# Variants of a minibinder against ZapA

The target was the bacterial cell division protein ZapA.

Target sequence: MRSVEVQILGQSYAIKTDEDEAYIKSLAGYIDEKLKEIYSVAPNINQAKATVMAAFGIADELFKIRMEQENLDKMIEEKTRILSGLLE

Starting binder: NNLTPEERREAIRVHAIEFIQFLNSAIPLFRARRAELAELIRRGTASVPSSDSGEAKRAAQRKFNKVLDAYDKRIEDYKALIGILERMLAGL

Folding the sequences together gives this model.
């Protein structure tokens, strides 16, 4: 495990990780982008609240992507089952 | 199993066409998500000083490629399934 320094909203953070540095910096850039989006809409929001809102946004995206993939997989299974039954 | 042979053939045709349409509608979604992720990775790594060894760079590149390759693999699997369904329709 090593420490990777990243910048988020101009501040440095040391991230302990087993992942590659370039990957961790890509994740930090994504978080930084989400925070900047929040400040573009709410310029006077305090940073702690902005961070929580960014985390909710990221979690929301994650769950939506997971549900979409699960739904696609379920639809493929159902359509395959229907065709298989008709072909018997 | 209450279908006549003709009704069964028509049901197969309808469902196979709908299945193909479903797969075709999903492929652009995965392409768009891949493009967004690739751009994010590109921008996020643009500010990284490139002082690491070539092996460290290749290791990082392999991890990025794994994520992008997952989208590519889904697209190829969907295309393969479309091909199977199209052959089924041609045989009706």
């Amino acid at each position: 495990m090593r420490s990777v320094e990243v910048q988020i909203l101009g501040q440095s953070y040391a991230i302990k990780t087993d992942e590659d540095e370039a990957y961790i910096k890509s994740l930090a850039g994504y978080i930084d982008e989400k925070l900047k989006e929040i400040y573009s809409v709410a310029p006077n929001i305090n940073q702690a609240k902005a961070t929580v809102m960014a985390a909710f946004g990221i979690a929301d995206e994650l769950f939506k992507i997971r549900m979409e993939q699960e739904n696609l997989d379920k639809m493929i299974e159902e359509k395959t089952r229907i065709l298989s039954g008709l072909l018997e | 199993n209450n279908l006549t042979p003709e009704e069964r053939r028509e049901a197969i045709r309808v469902h196979a066409i709908e299945f193909i349409q479903f797969l075709n509608s999903a492929i652009p979604l995965f392409r768009a998500r891949r493009a967004e992720l690739a751009e994010l990775i590109r921008r996020g790594t643009a500010s990284v000083p490139s002082s690491d060894s070539g092996e460290a760079k290749r290791a990082a590149q392999r991890k990025f490629n794994k994520v992008l390759d997952a989208y590519d693999k889904r697209i190829e699997d969907y295309k393969a399934l479309i091909g199977i369904l199209e052959r089924m329709l041609a045989g009706l």

All structures and binding outcomes here were computed predictions, with no experimental measurements behind them.

## Variant 1

The binder's Leu40, which rested against ZapA Tyr30, was changed to Phe, and Phe64, which covered ZapA Ala22, Tyr23 and Ser26, to Leu. With both edits, the binder was predicted to bind much as before. Phe40 kept the Tyr30 contact and made a backbone hydrogen bond to Ser26, while Leu64 only grazed Tyr23, so gain and loss may have cancelled. The starting binder remained the current lead.

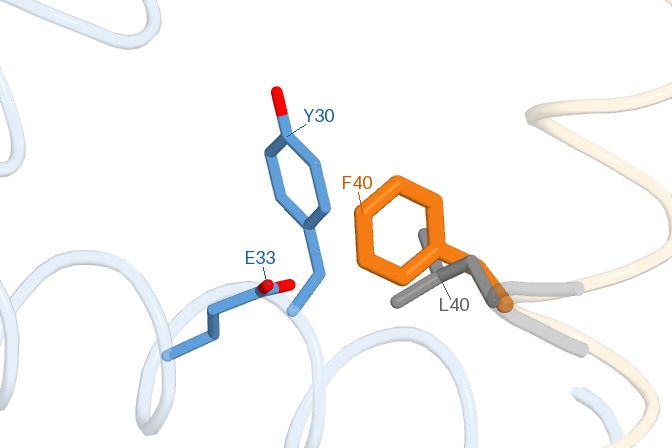
Leu40 to Phe near ZapA Tyr30 and Glu33, with the old side chain gray, the new one orange and target residues blue. Each close-up shows one of several predicted models, with close polar atoms joined by dashes; some don't hold up in repeat predictions, and the text doesn't count them.

## Variant 2

The edits were Ala11 to Arg, Ala16 to Gly and Phe19 to Glu. Ala11 had touched ZapA Leu86, Ala16 had brushed ZapA Leu83, and Phe19 had spanned ZapA Ile76, Lys79 and Leu83. In the prediction, the set seemed unfavorable to binding, and it was dropped. Arg11 and Gly16 kept their contacts. Glu19 retained Lys79 and hydrogen-bonded to ZapA Thr80 but lost both hydrophobic partners, suggesting that a carboxylate suited this greasy patch poorly.

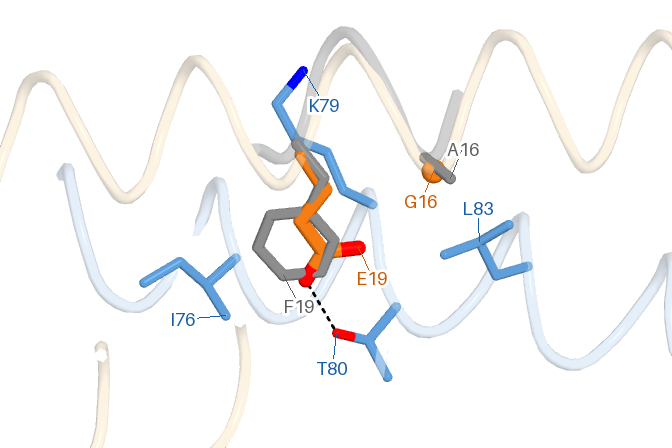
Phe19 to Glu and Ala16 to Gly near ZapA Ile76, Lys79, Thr80 and Leu83.

## Variant 3

Arg8 to Met came with His15 to Phe. Arg8 had lain against ZapA Leu86 and hydrogen-bonded to its backbone, while His15 had touched ZapA Ile82 and Leu83. The pair sharply lowered predicted affinity and was discarded. Phe15 additionally reached ZapA Lys79 and Leu86, but binder Ala11 lost Leu86, and Met8 touched it without the hydrogen bond. Either that missing bond or crowding by the larger ring may have mattered.

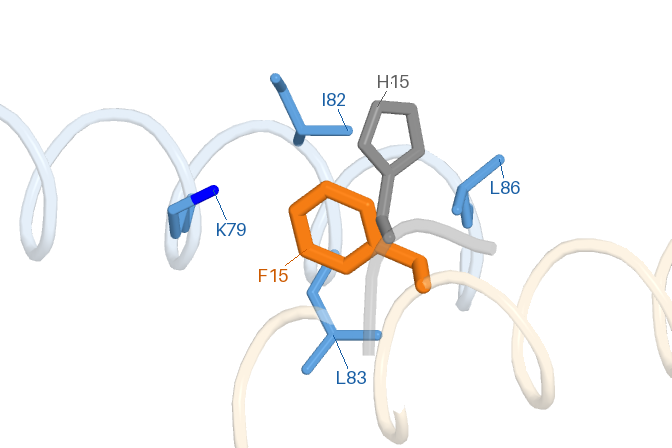
His15 to Phe near ZapA Lys79, Ile82, Leu83 and Leu86.

## Variant 4

Arg74 to His edited a second-helix residue that formed a salt bridge with ZapA Asp73. Carrying this edit, the modeled complex appeared about as stable as the current lead, which was retained. His74 made no lasting target contact, suggesting that the bridge contributed little.

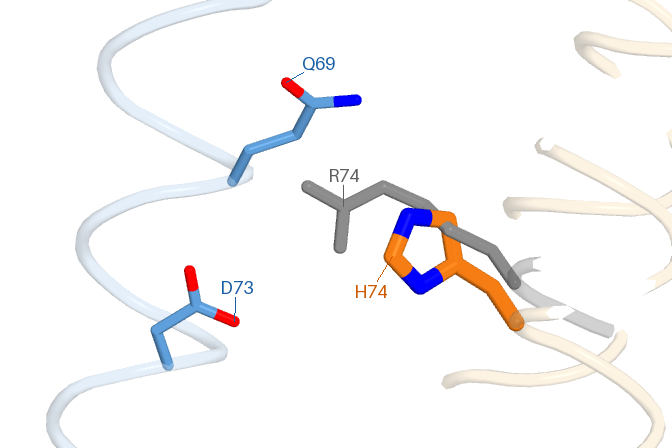
Arg74 to His near ZapA Gln69 and Asp73.

## Variant 5

Arg43 to Lys edited the first-helix salt-bridge partner of ZapA Glu33. When modeled, it appeared to leave binding essentially unaffected, and it was not adopted. Lys43 preserved the bridge, so either positive side chain apparently served.

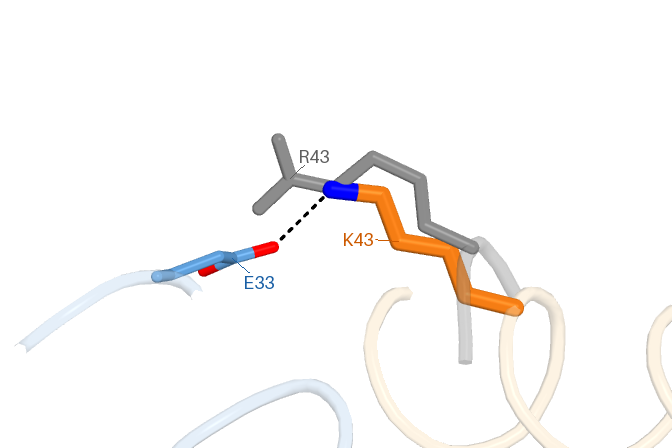
Arg43 to Lys beside ZapA Glu33.

## Variant 6

This variant combined Thr4 to Ser, Ile12 to Leu and Ala56 to Ser. Only Ile12 had steadily touched ZapA, at Leu86 and Leu87. With these edits, the binder was expected to bind about as avidly as before, and none was kept. Leu12 held the same leucines, as might be expected of a similar aliphatic side chain, and Ser4 stayed clear of the target. Ser56 hydrogen-bonded to the backbone of ZapA Ala22, a gain perhaps offset by binder Arg8 losing its packing against Leu86.

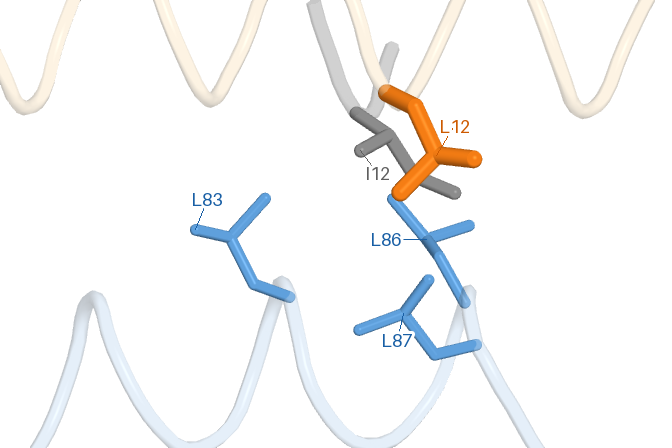
Ile12 to Leu near ZapA Leu83, Leu86 and Leu87.

## Variant 7

Thr45 to Val accompanied Lys63 to Asn. Thr45 had skimmed ZapA Ala22 and Ser26, and Lys63 had formed a salt bridge with ZapA Glu19. The pair seemed inconsequential for predicted binding, so the current lead stood. Val45 still skimmed Ala22, and Asn63 hydrogen-bonded to ZapA Asp20, plausibly an even trade of polar contacts.

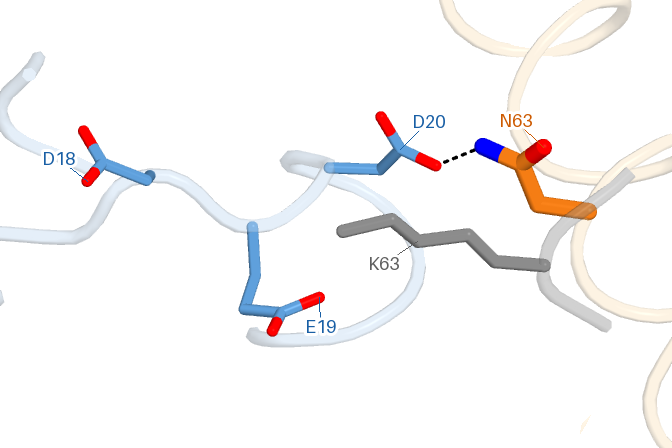
Lys63 to Asn near ZapA Asp18, Glu19 and Asp20.

## Variant 8

Val48 to Ile enlarged a loop residue that lightly touched ZapA Glu21 and Lys25. The edit left computed affinity roughly unchanged and was not retained. Ile48 settled against ZapA Ala22 and Lys25, but one extra carbon probably buried too little surface to matter.

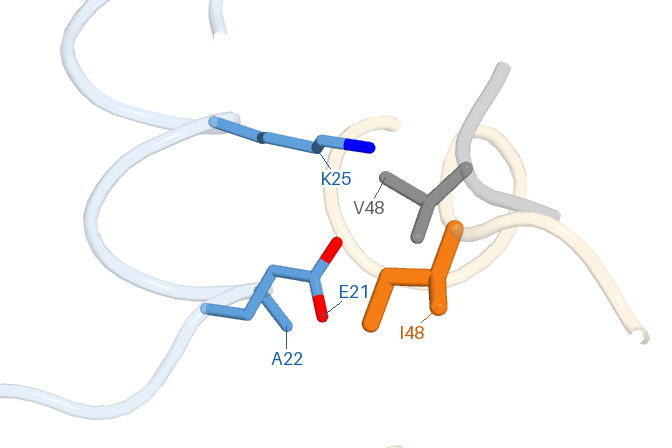
Val48 to Ile near ZapA Glu21, Ala22 and Lys25.

## Variant 9

The edits were Arg8 to Ala, Gly44 to Glu and Lys63 to Asn. Arg8 had held ZapA Leu86, Gly44 had grazed ZapA Lys25 and Ser26, and Lys63 had paired with ZapA Glu19. Carrying all three, the predicted complex appeared less stable than the current lead, which stayed. Ala8 lost target contact, while Glu44 pressed against ZapA Ser26 and Gly29, near the like charge of ZapA Glu33. Either could have been costly, whereas Asn63, again bonded to ZapA Asp20, had been tolerated earlier.

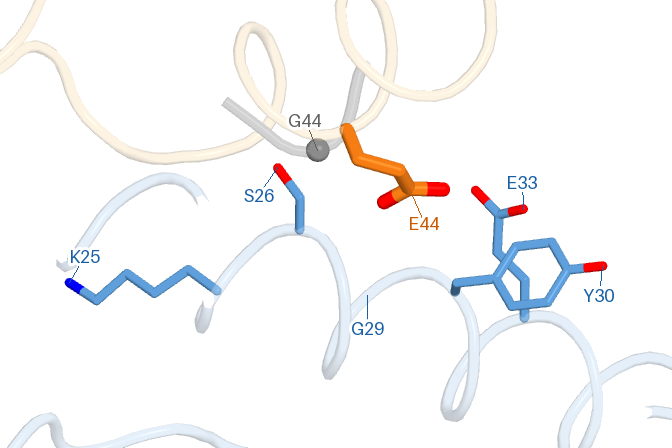
Gly44 to Glu near ZapA Ser26, Gly29 and Glu33.

## Variant 10

This variant joined Ile12 to Val, Val48 to Gln and Ala60 to Tyr. Ile12 had touched ZapA Leu86 and Leu87, Val48 had brushed ZapA Glu21 and Lys25, and Ala60 had met ZapA Asp20 with a backbone hydrogen bond. When modeled, the set appeared to leave binding about the same, and it was not kept. Val12 retained both leucines, Gln48 reached ZapA Val6, Lys25 and the Gln7 backbone, and Tyr60 covered ZapA Asp20 through Ala22 without the bond. The contacts did not explain why this wider footprint brought no gain.

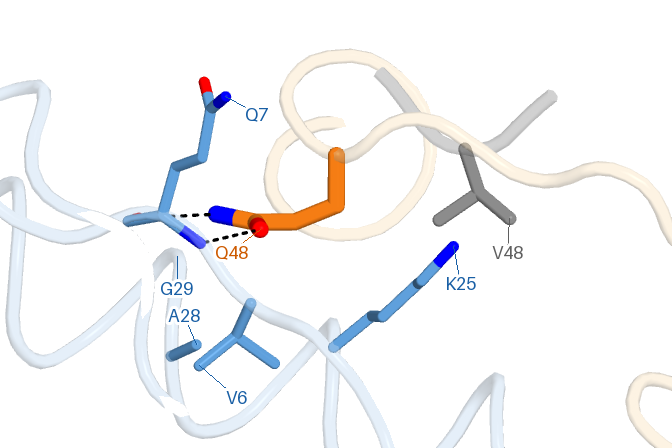
Val48 to Gln near ZapA Val6, Gln7 and Lys25, with the old binder overlaid on the new pose.

## Variant 11

Phe30 to Leu came with Asp52 to Val. Phe30 had leaned on ZapA Leu72, and Asp52, in the binder's loop, had sat near ZapA Glu21. With both edits, the binder was predicted to bind more avidly, and it became the current lead. Leu30 kept Leu72, while Val52 nestled against ZapA Glu21 and Ala22. Replacing repulsion between two acids with packing was a likely reason, although neither edit was tested alone.

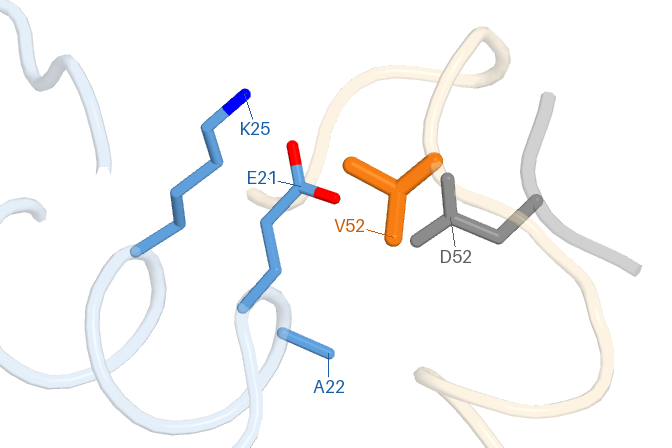
Asp52 to Val near ZapA Glu21, Ala22 and Lys25, with the old binder overlaid on the new pose.

## Variant 12

The edits were His15 to Tyr, Thr45 to Tyr and Ala59 to Tyr. His15 had contacted ZapA Ile82 and Leu83, Thr45 had grazed ZapA Ser26, and Ala59 had touched ZapA Asp20. Placed in the current lead, they seemed unfavorable to predicted binding and were dropped. Tyr45 and Tyr59 gained no partners. Tyr15 exchanged Leu83 for ZapA Leu86, and binder Phe19 also lost Leu83, again suggesting that a larger ring at position 15 disturbed its neighbors.

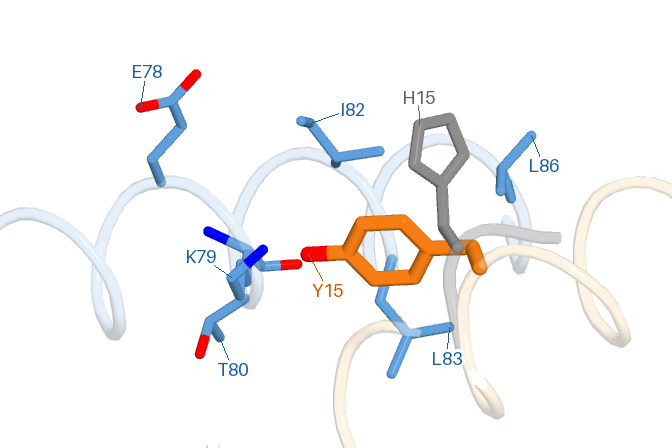
His15 to Tyr near ZapA Ile82, Leu83 and Leu86.

## Variant 13

Ala56 to Ser was made alone, where the alanine had only skimmed ZapA Asp20 and Ala22. It raised predicted affinity and joined the current lead. Ser56 hydrogen-bonded to the backbone of ZapA Glu21 and Ala22, plausibly satisfying exposed groups at the start of that helix. In variant 6 it had bonded only to Ala22, with no net gain, so its value probably depended on the surrounding residues.

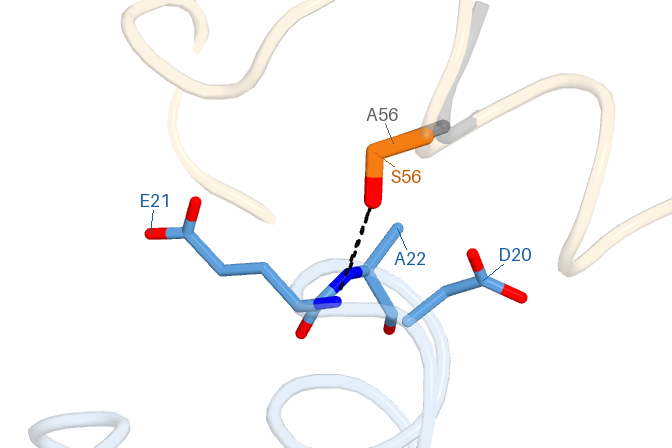
Ala56 to Ser near ZapA Asp20, Glu21 and Ala22.

## Variant 14

Val52 to Lys accompanied Arg74 to Tyr. Val52 had rested on ZapA Glu21 and Ala22, while Arg74 had bonded to ZapA Gln69 and Asp73. Carrying the pair, the modeled complex appeared far less stable than the current lead, which was kept. Lys52 found no steady partner despite the nearby acid, and Tyr74 merely lay against Gln69. Since variant 4 had tolerated losing the Asp73 bridge, lost packing at position 52 was the likelier cause.

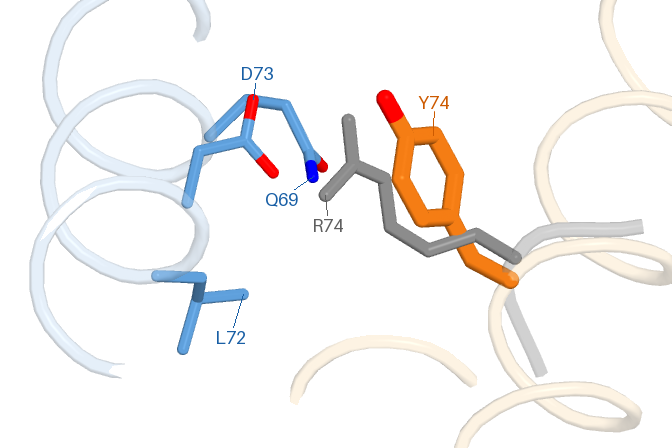
Arg74 to Tyr near ZapA Gln69, Leu72 and Asp73.

## Variant 15

Phe19 to Thr came with Arg74 to Asn. Phe19 had covered ZapA Ile76, Lys79 and Leu83, and Arg74 had engaged ZapA Gln69 and Asp73. When modeled, the pair appeared to impair binding and was set aside. Thr19 reached only Lys79, and Asn74 scarcely met Gln69. As in variant 2, losing the ring's hydrophobic coverage probably hurt.

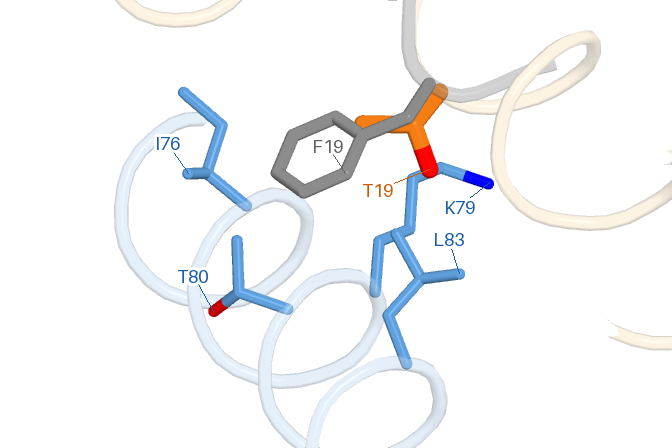
Phe19 to Thr near ZapA Ile76, Lys79, Thr80 and Leu83.

## Variant 16

Ser56 to Phe replaced the residue bonded to the backbone of ZapA Glu21 and Ala22. With this edit, the binder was predicted to bind far less avidly, so serine stayed. Phe56 only brushed ZapA Asp20 through Ala22, and binder Gly44 and Ala59 lost contacts too. The ring lacked serine's hydroxyl and was probably too bulky.

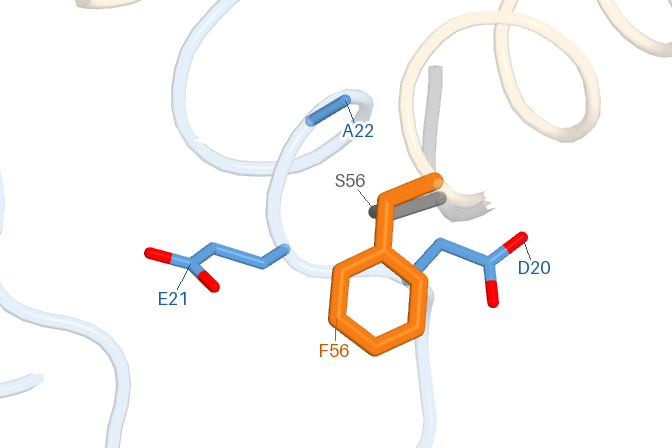
Ser56 to Phe near ZapA Asp20, Glu21 and Ala22.

## Variant 17

The edits were Ala32 to Lys, Leu40 to Asp and Gly44 to Ala. Ala32 had lacked steady target contact, Leu40 had touched ZapA Tyr30, and the Gly44 backbone had hydrogen-bonded to ZapA Ser26. Together they seemed favorable to predicted binding, and all entered the current lead. Lys32 stayed clear of the target, Asp40 kept Tyr30, Ala44 fitted against Ser26, and binder Arg33 gained packing with ZapA Glu68. Alanine's methyl group and helix preference may have helped, but no edit was isolated.

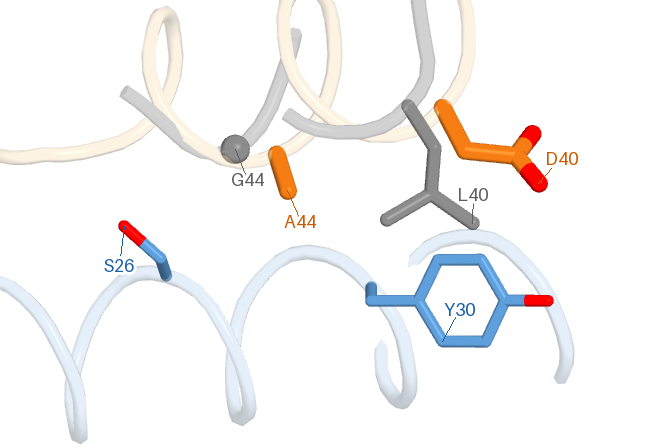
Gly44 to Ala and Leu40 to Asp near ZapA Ser26 and Tyr30.

## Variant 18

Leu30 to Phe and Asp40 to Gly edited residues touching ZapA Leu72 and Tyr30, respectively. The pair lowered computed affinity and was not kept. Phe30 still met Leu72, but Gly40 lost the target, and binder Arg33 lost its packing with ZapA Glu68. Glycine may have uncovered Tyr30 and loosened the binder's helix, though Phe30 could have contributed.

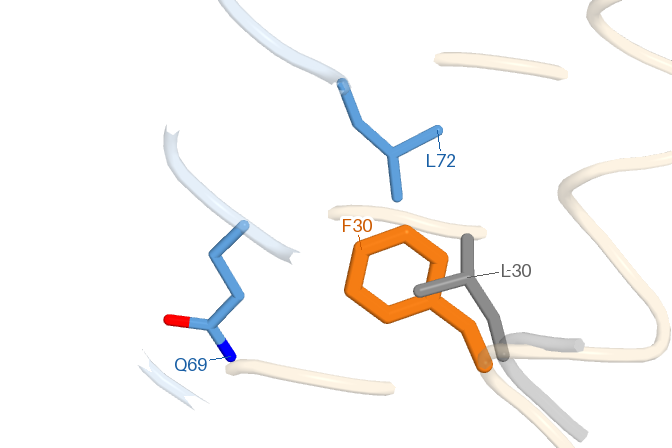
Leu30 to Phe near ZapA Gln69 and Leu72.

## The final design and what ZapA favored

Variant 17 was the best overall, with far better predicted binding than the start. It carried Phe30 to Leu, Ala32 to Lys, Leu40 to Asp, Gly44 to Ala, Asp52 to Val and Ala56 to Ser.

Final binder: NNLTPEERREAIRVHAIEFIQFLNSAIPLLRKRRAELAEDIRRATASVPSSVSGESKRAAQRKFNKVLDAYDKRIEDYKALIGILERMLAGL

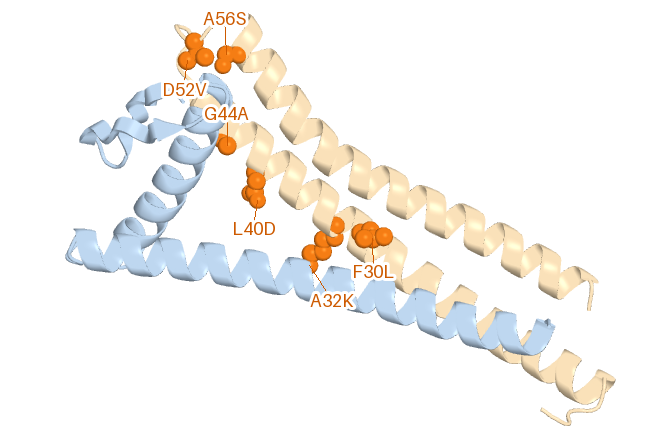
The final complex, with ZapA pale blue, the binder pale orange and side chains differing from the start as orange spheres.

The predictions favored a largely hydrophobic binder face along ZapA Leu72 to Leu87: an aliphatic residue at 12, His15, Phe19, Phe22 and Leu30, with Arg8 at one end. Against ZapA Glu21 to Glu33, they favored compact nonpolar residues at binder positions 44 and 52, a small hydrogen-bonding serine at 56, and a side chain at 40 that reached ZapA Tyr30. Either Arg or Lys served at 43, and the salt bridges from 63 and 74 seemed dispensable.

They argued most directly against bulk at binder position 56. Combined edits also suggested avoiding replacement of Arg8 or Phe19, larger rings at 15, glycine at 40, glutamate at 44 and either charge at 52.